The target was bacterial SsrA-binding protein: MGVKIIATNKKAYHDYFIDDTFEAGIVLTGTEVKSIRLGKVNLKESFCRIKDGEVFINNMNISPYDFGNRENHDPTRMRKLLLHHAEIDKLIRLTEQKGLALVPTKLYFKRNYIKLEIGIGRGKKLHDKRQTIKQKEADREMSKAMKQAYR

The starting binder was a 124-residue nanobody (VHH): EVQLVESGGGVVQPGRSLRLSCAASGFEFEFYSMHWVRQAPGKGLEWIGYINLMGNTYYNPSLKSLVTISRDDSTNTLYLQMNSLRAEDTAIYYCAKPGRYINGSPNIGYLAYWGKGTLVTVSS

Predicted complex (target, then binder):
Amino acid sequence: MGVKIIATNKKAYHDYFIDDTFEAGIVLTGTEVKSIRLGKVNLKESFCRIKDGEVFINNMNISPYDFGNRENHDPTRMRKLLLHHAEIDKLIRLTEQKGLALVPTKLYFKRNYIKLEIGIGRGKKLHDKRQTIKQKEADREMSKAMKQAYR
Amino acid sequence: EVQLVESGGGVVQPGRSLRLSCAASGFEFEFYSMHWVRQAPGKGLEWIGYINLMGNTYYNPSLKSLVTISRDDSTNTLYLQMNSLRAEDTAIYYCAKPGRYINGSPNIGYLAYWGKGTLVTVSS
């Protein structure tokens, strides 16, 4: 079974060099899940922070669910991510490195669960726009195989 | 500096299994995705798959049932387990480390560091 993309944070790849990505779960309320199923979510300007040994996503906007009763959600509340403790420990060590950020890149359905892809990013320097074009044929084949593997 | 040294290659009979190793040094191995790539004689590079910093693996669909990638961050070692080897699996096997993601999808152009490779020959 593949994944169904709900939202992509294209600005993240514009603002950061992404060294790697990983998947996390996310703690959501019932009205948030309903709004996400309607595509009413935005990852623009979102970021992750580590607080008290846990990882949270900040500034992810999930619009209120139109048919929610009085206990609808705060659209931009801080939301806890679901990761194993060993993974969190690694992220703590990683973010002690200067200039690294945890940046949400995609939100998606995987079977019946909502998952978040998180990138490990470094802010871009001004002049790093030249790129080598070596091994173009191998790059094309490898990129095609990788895209198929993610399906 | 970044060094990647593959080992475990050699001559094996068809149908057998083989585990390759890649010893990594000169960088903080535990924080990086690591890749396996192979090149059969007279052919281009073929991406096998990668394992990210959290241990999640992604494989070339054409090889997915034949290979398993694992890592040991305590020994800075990357592994490739290959099963049911065939003559067409004869190749030089490389481990590789990415430099940077540029467009959000992995591709071979971002693999900045490569080992010298280890030759696997599958022959009766």
């Amino acid at each position: 079974m593949g994944v169904k993309i709900i939202a992509t944070n294209k600005k993240a790849y514009h603002d950061y060099f992404i060294d790697d990505t990983f998947e996390a779960g996310i703690v959501l309320t019932g009205t948030e899940v309903k709004s996400i199923r309607l595509g009413k979510v935005n990852l623009k300007e979102s970021f992750c922070r580590i607080k008290d040994g846990e990882v949270f996503i900040n500034n992810m906007n999930i619009s209120p669910y139109d048919f929610g009763n009085r206990e609808n959600h705060d659209p931009t509340r801080m939301r806890k991510l679901l990761l194993h403790h060993a993974e969190i420990d690694k992220l703590i060590r990683l973010t002690e490195q200067k200039g690294l950020a945890l940046v949400p890149t995609k939100l998606y359905f995987k079977r019946n669960y909502i998952k978040l892809e998180i990138g490990i990013g470094r802010g871009k320097k001004l002049h790093d726009k030249r790129q080598t074009i070596k091994q173009k044929e191998a790059d094309r084949e490898m990129s095609k195989a990788m895209k198929q593997a993610y399906r | 500096e970044v060094q990647l040294v593959e080992s475990g290659g050699g001559v094996v009979q068809p149908g057998r299994s083989l585990r390759l190793s890649c010893a990594a040094s000169g960088f903080e191995f535990e924080f990086y995705s690591m890749h396996w790539v192979r090149q059969a004689p007279g052919k281009g590079l073929e991406w096998i798959g990668y394992i990210n910093l959290m241990g999640n693996t992604y494989y070339n669909p054409s090889l997915k049932s034949l290979v398993t990638i694992s890592r040991d961050d305590s020994t800075n070692t990357l592994y490739l387990q290959m099963n049911s080897l065939r003559a067409e699996d004869t190749a030089i096997y490389y481990c590789a480390k990415p430099g940077r993601y540029i467009n959000g999808s992995p591709n071979i152009g971002y693999l900045a560091y490569w080992g010298k490779g280890t030759l696997v020959t599958v022959s009766s």

Numbering is sequential along each chain, not an antibody scheme. The nanobody's CDR loops met a target strand (Phe17 to Phe22) and a neighbouring helix carrying Lys90, Arg93 and Leu94. Its framework and parts of CDR2 and CDR3 lay along the target's C-terminal helix, around Met142, Met146 and Tyr150. Nothing here was measured: all structures and binding effects were computed.

## Step 1: p.Tyr59Trp, p.Tyr101Phe, p.Gly104Ile, p.Gly109Lys

After these four mutations, the binder lost predicted affinity relative to the template, meaning the best design so far. Binder Tyr101 had paired backbones with target Ile18 and rested against Asp19 and Asp20, while the other three positions had made little contact. The variant could not be placed reliably, so no single culprit emerged.

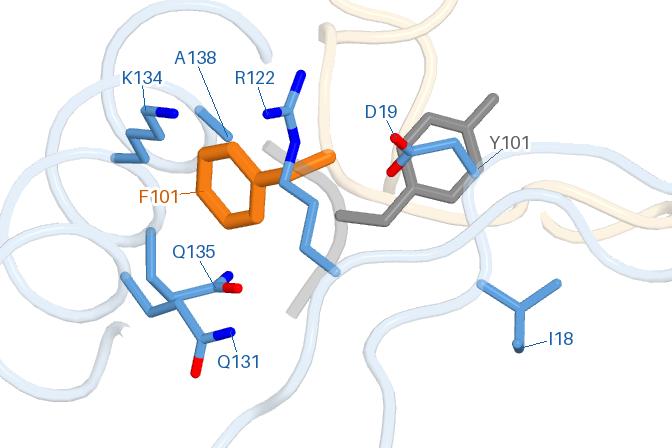
The p.Tyr101Phe site, with the old side chain gray, the new one orange, and target residues including Ile18 and Asp19 blue. In every panel, a dashed line is a polar contact in that particular model; the text goes by what most predictions agree on, which may be fewer bonds.

## Step 2: p.Met54Phe

The p.Met54Phe variant gained predicted affinity and became the template. In CDR2, methionine had touched target Phe22, Glu87 and Leu91; phenylalanine kept these and added Lys90. A rigid aromatic ring probably filled this largely nonpolar patch better. Nearby, binder Phe31 reached target Gln97 and binder Tyr32 reached Asp19, while binder Leu53 left Ile120.

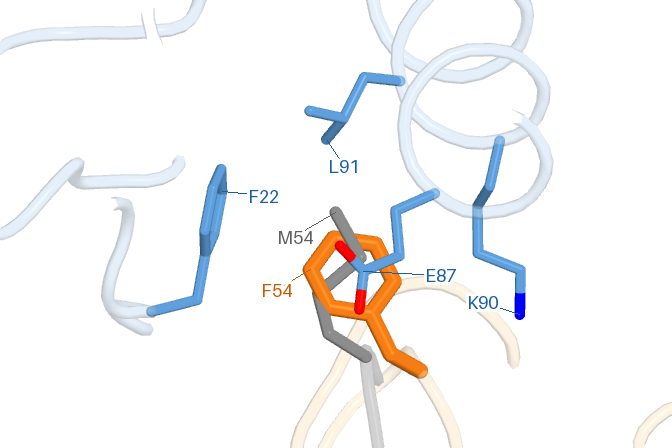
The p.Met54Phe site with target Phe22, Glu87, Lys90 and Leu91.

## Step 3: p.Tyr101Ile

As far as predicted binding went, p.Tyr101Ile was neutral, and the template stayed. In that template, this CDR3 tyrosine only grazed target Tyr13. With the pose shifted, isoleucine paired backbones with target Ile18 and touched Asp20, and binder Tyr113 met target Gln131. The new contacts brought no apparent net advantage.

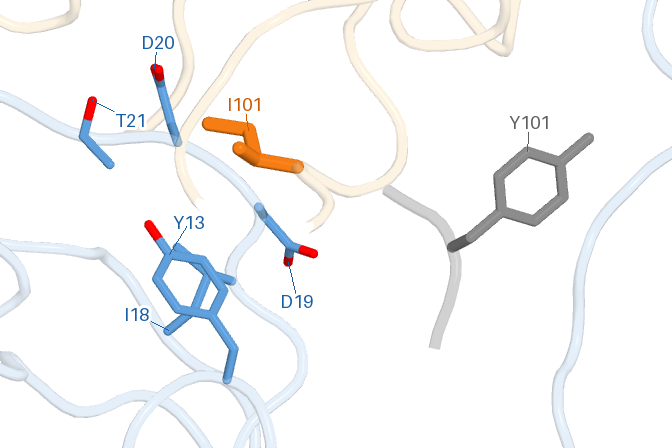
The p.Tyr101Ile site with target Tyr13, Ile18 and Asp20, the old binder overlaid on the new pose.

## Step 4: p.Ile108Leu

According to the prediction, p.Ile108Leu made the binder better at holding the target, so it was carried forward. This CDR3 isoleucine had touched target Ser143, whereas leucine had no consistent partner. The contacts did not explain the gain.

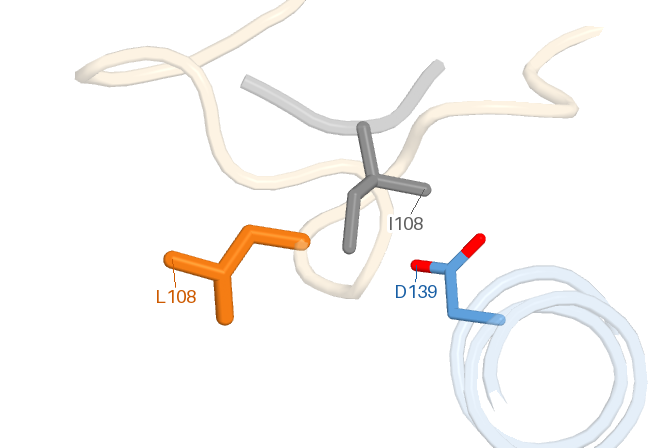
The p.Ile108Leu site with target Asp139, the old binder overlaid on the new pose.

## Step 5: p.Asn103Pro

Within CDR3, p.Asn103Pro sharply decreased predicted affinity and was dropped. Asparagine had made no lasting contact, while proline lay against target Tyr13. Proline restricts the backbone, which may not have suited the loop as it then stood, but the contacts showed no cause.

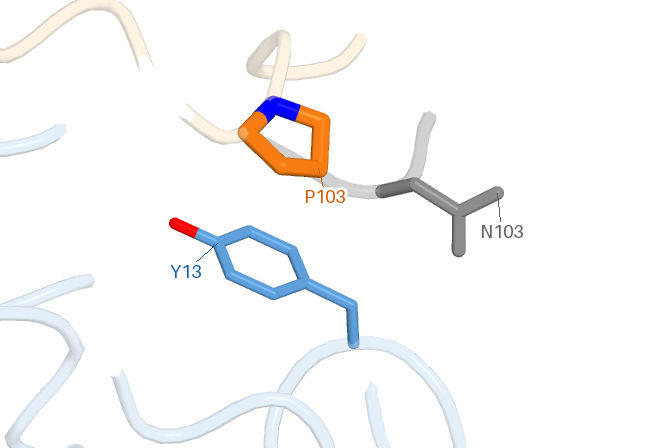
The p.Asn103Pro site with target Tyr13, the old binder overlaid on the new pose.

## Step 6: p.Glu28Asp

After p.Glu28Asp, predicted affinity fell below the template's. The CDR1 glutamate had formed a salt bridge with target Arg122; the shorter aspartate paired with target Lys98 instead, perhaps a poorer exchange. In the framework, Leu45 and Trp114 lost target Glu137 and Ala138 respectively, although Trp47 gained Ala149.

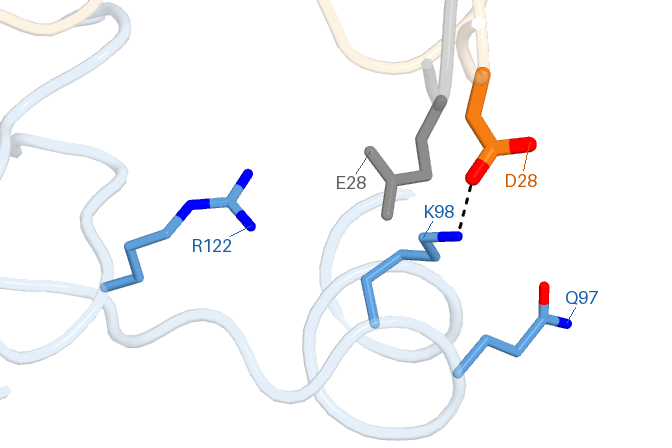
The p.Glu28Asp site with target Gln97, Lys98 and Arg122.

## Step 7: p.Ser33His

The p.Ser33His variant lost a great deal of predicted affinity. In CDR1, serine had hydrogen-bonded to target Asp20 through both backbone and side chain. Histidine gave no trustworthy binding geometry, plausibly because its ring could not fit where the small hydroxyl had.

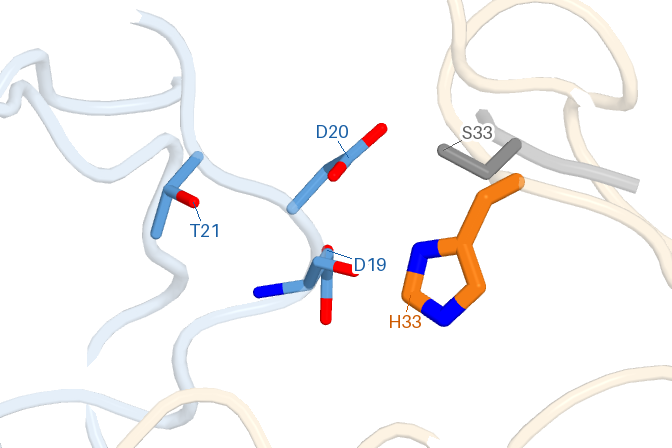
The p.Ser33His site with target Asp19, Asp20 and Thr21.

## Step 8: p.Leu108His

For modelled binding, p.Leu108His was strongly detrimental. Where leucine had lacked a regular partner, histidine hydrogen-bonded to target Thr21. However, binder Arg100 came close to the likewise positive target Arg122, and framework Leu45 and Asn60 lost contacts on the target's C-terminal helix. Those costs may have outweighed the new bond.

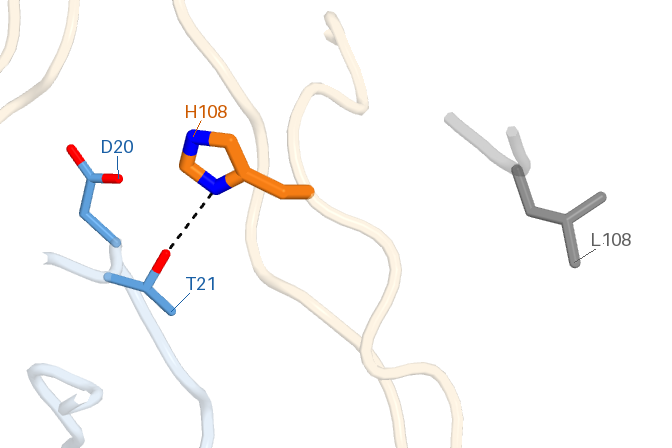
The p.Leu108His site with target Asp20 and Thr21, the old binder overlaid on the new pose.

## Step 9: p.Tyr113Asp

According to the prediction, p.Tyr113Asp made the binder far worse at holding the target. Neither residue engaged the target consistently, and a new contact between binder Tyr101 and target Asp20 did not explain the loss. The tyrosine may have supported the base of CDR3 from within.

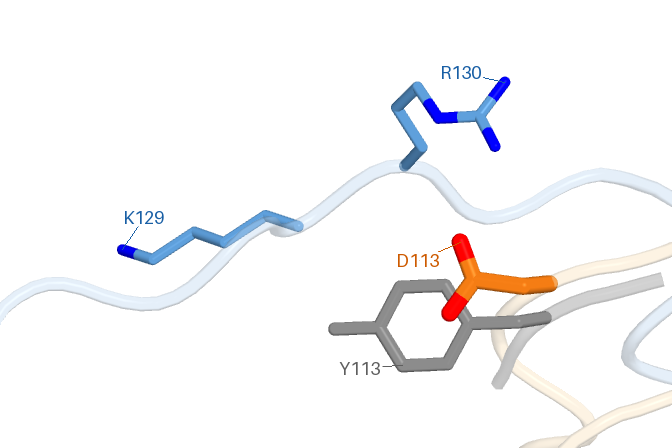
The p.Tyr113Asp site with target Lys129 and Arg130.

## Step 10: p.Glu28Asp, p.Tyr32Ser, p.Asn103Asp, p.Leu108Ile

Together, these mutations decreased predicted affinity, and the pose shifted. Binder Asp28 again traded target Arg122 for Lys98. Binder Tyr32 had hydrogen-bonded to target Asp19 and Arg122, but serine merely brushed Asp20. In CDR3, Asp103 grazed target Tyr13 and Ile108 met Met146. Losing CDR1's links to Arg122 was a plausible cost, though this step could not isolate it.

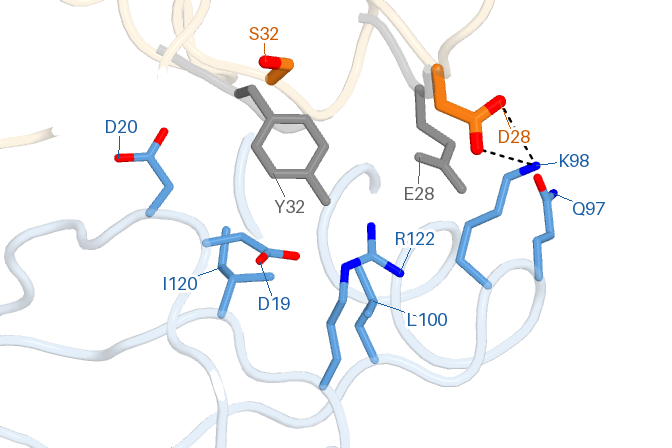
The p.Tyr32Ser and p.Glu28Asp sites with target Asp19, Asp20, Lys98 and Arg122.

## Step 11: p.Glu30Asp

After p.Glu30Asp, the binder showed a large loss in predicted affinity. This CDR1 glutamate had combined a salt bridge to target Arg93 with a backbone hydrogen bond to Lys90. The variant had no dependable placement. Aspartate keeps the charge but is one methylene shorter, so reach probably mattered.

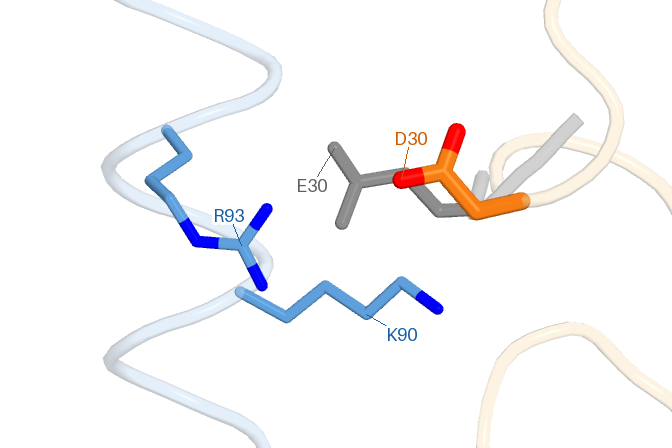
The p.Glu30Asp site with target Lys90 and Arg93.

## Step 12: p.Leu108Phe

The p.Leu108Phe variant roughly kept the template's predicted affinity and was not adopted. Unlike leucine in that template, the ring settled against target Met146 and Tyr150, and binder Tyr101 picked up target Asp20. Methionine and tyrosine are natural partners for an aromatic ring, yet the added packing gave no evident benefit.

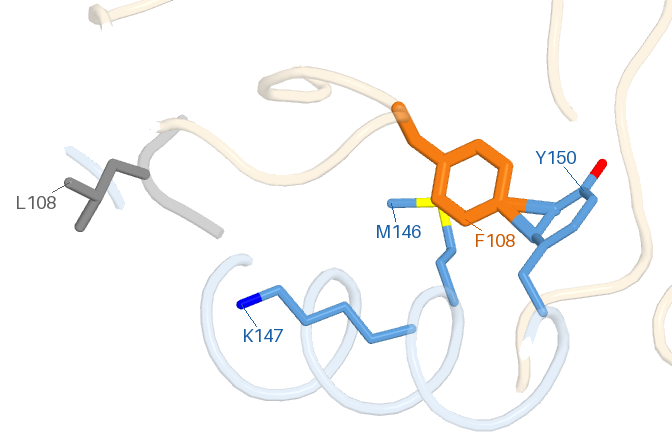
The p.Leu108Phe site with target Met146, Lys147 and Tyr150, the old binder overlaid on the new pose.

## Step 13: p.Gly104Trp

As far as predicted binding went, p.Gly104Trp was highly detrimental. The CDR3 glycine had only skimmed target Tyr13, while tryptophan spread over Thr8, Asn9, Lys10 and Tyr13. The extra contact did not account for the loss; the loop may have needed glycine's backbone freedom.

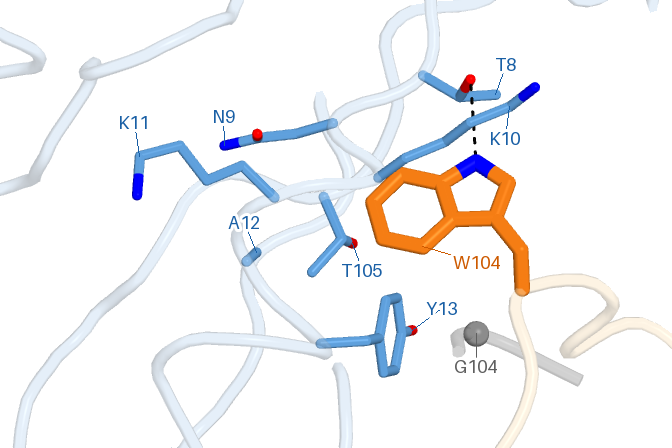
The p.Gly104Trp site with target Thr8 to Tyr13, the old binder overlaid on the new pose.

## Step 14: p.Phe31Leu, p.Leu53Trp, p.Phe54Val, p.Leu111Ala

In the prediction, this set left the binder much worse at holding the target. Binder Phe31 had covered target Lys90, Arg93, Leu94 and Gln97, and binder Leu53 and Phe54 had shared the patch around target Phe22. Binder Leu111 had made only glancing contacts. Resizing them together probably spoiled the fit, but no credible complex remained to inspect.

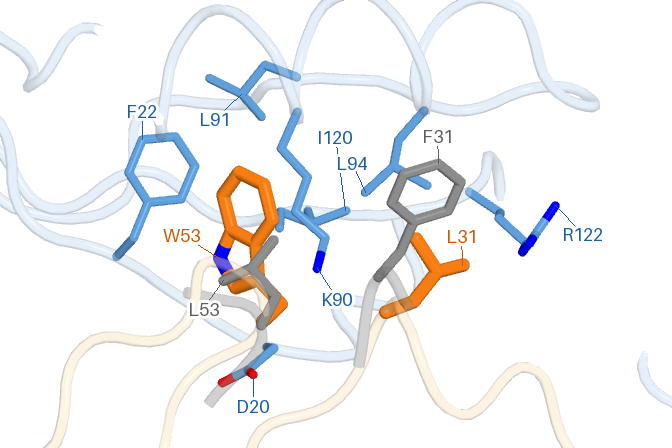
The p.Leu53Trp and p.Phe31Leu sites with target Phe22, Lys90, Leu91 and Leu94.

## Step 15: p.Pro98Thr, p.Tyr101Ile, p.Asn103Pro, p.Ala112Gly

Within CDR3, these mutations increased predicted affinity, and all four entered the template. Binder Pro98 had scarcely touched target Asp19 and Asp20, whereas threonine hydrogen-bonded to the Asp19 backbone. Binder Ile101 kept the backbone pairing with target Ile18, giving up Thr21 for packing against Asp19 and Asp20. Binder Pro103 gained target Tyr13, and position 112 still only grazed Gln135.

Alone, p.Tyr101Ile had been neutral on an earlier template and p.Asn103Pro very unfavorable, so context mattered. Removing one proline may have let the loop accept another, but p.Pro98Thr was never tested separately.

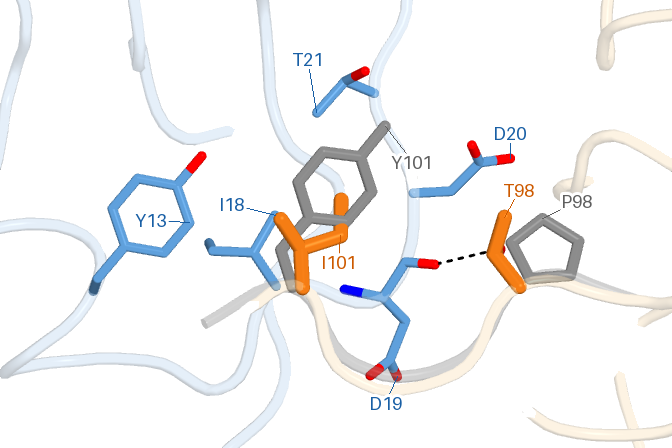
The p.Tyr101Ile and p.Pro98Thr sites with target Tyr13 and Ile18 to Thr21.

## Step 16: p.Phe31Ser, p.Tyr58Trp, p.Ile101Trp, p.Leu108Ile

After these mutations, predicted affinity dropped steeply. In the template, binder Phe31 lay on the target's Lys90 helix, Ile101 on its strand and Tyr58 on its Tyr150, while Leu108 now touched target Met142, Met146 and Tyr150. Every part of the interface was thus altered, and without a reliable pose the effects could not be separated.

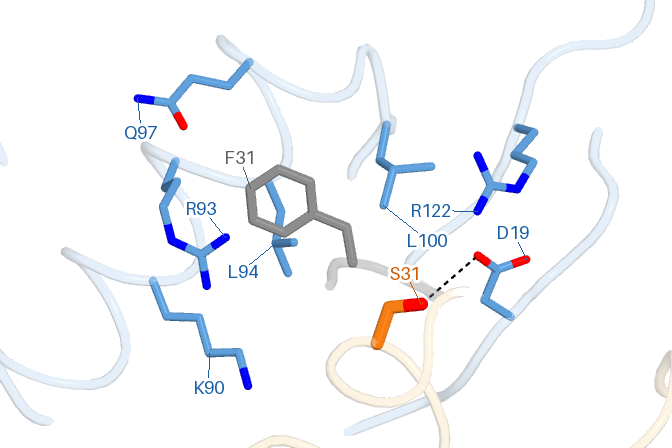
The p.Phe31Ser site with target Lys90, Arg93, Leu94 and Gln97.

## Step 17: p.Gly112Ala

The p.Gly112Ala variant about matched the template's predicted affinity, so glycine stayed. Alanine turned a faint contact with target Gln135 into a backbone hydrogen bond. This reversal suggested that glycine had not been essential to the gain in step 15.

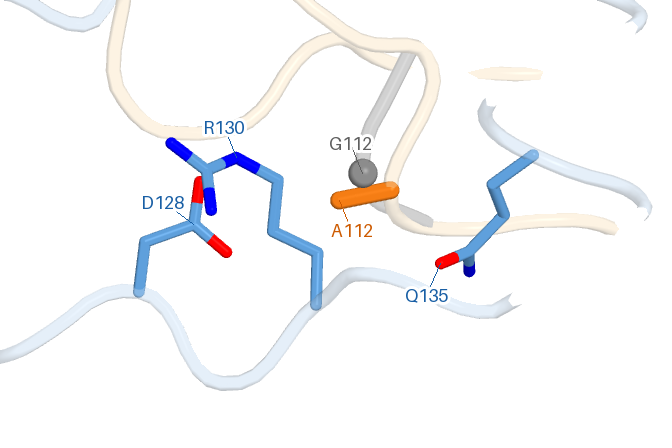
The p.Gly112Ala site with target Asp128, Arg130 and Gln135.

## Step 18: p.Glu30Trp, p.Tyr32Asp, p.Ser33His, p.Thr98Phe

For computed binding, this combination was severely detrimental. The four original binder residues had made polar links to target Arg93, Arg122, Asp20 and Asp19, respectively, and no convincing pose survived their replacement. An aspartate at binder position 32 may also have repelled target Asp19 and Asp20, although p.Ser33His alone had already been very costly.

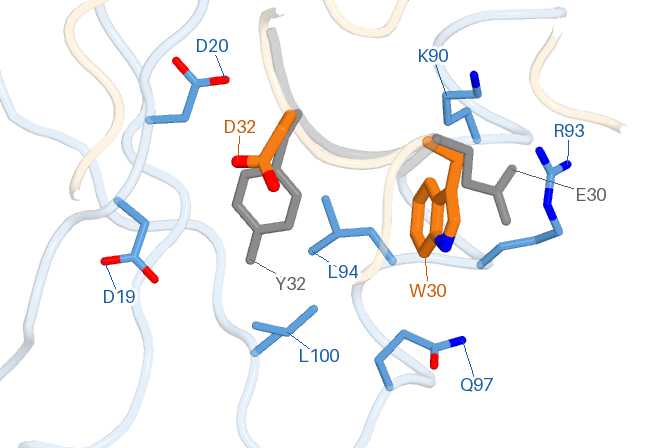
The p.Glu30Trp and p.Tyr32Asp sites with target Asp19, Asp20, Lys90 and Arg93, the variant overlaid on the earlier pose.

## The resulting design

The best design came from step 15 and carried p.Met54Phe, p.Pro98Thr, p.Tyr101Ile, p.Asn103Pro, p.Ile108Leu and p.Ala112Gly: EVQLVESGGGVVQPGRSLRLSCAASGFEFEFYSMHWVRQAPGKGLEWIGYINLFGNTYYNPSLKSLVTISRDDSTNTLYLQMNSLRAEDTAIYYCAKTGRIIPGSPNLGYLGYWGKGTLVTVSS

It was predicted to bind far better than the start, with moderate confidence in its modelled interface.

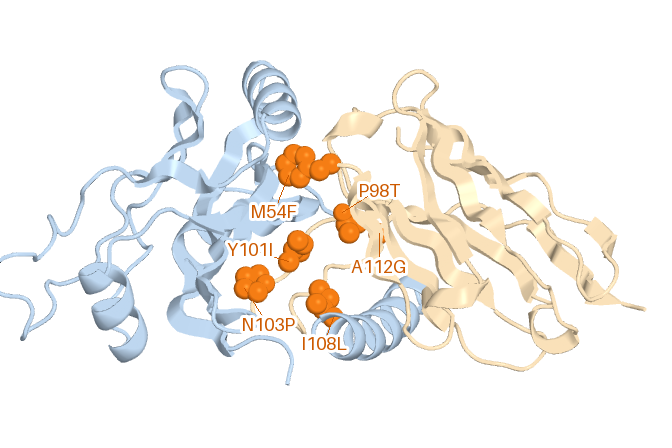
The final complex, with the target pale blue, the binder pale orange and side chains that differ from the start as orange spheres.

Against this target, the predictions favored a CDR1 that matched both charge and shape: a long acid at 30 for target Arg93, phenylalanine at 31 across the same helix, tyrosine at 32 for Arg122, and a small hydroxyl at 33 for Asp20. In CDR2, they favored an aromatic ring at 54, beside Leu53, against target Phe22 and Leu91.

In CDR3, Thr98, Ile101 and Pro103 were favored as a combination along the target strand and Tyr13. Position 108 did best with leucine or phenylalanine, joining binder Leu45, Trp47, Tyr50, Tyr58 and Trp114 along the target's C-terminal helix.

The predictions argued against shortening the binder's acids at 28 and 30, adding bulk at 33 or 104, placing histidine at 108 or aspartate at 113, and introducing Pro103 on its own.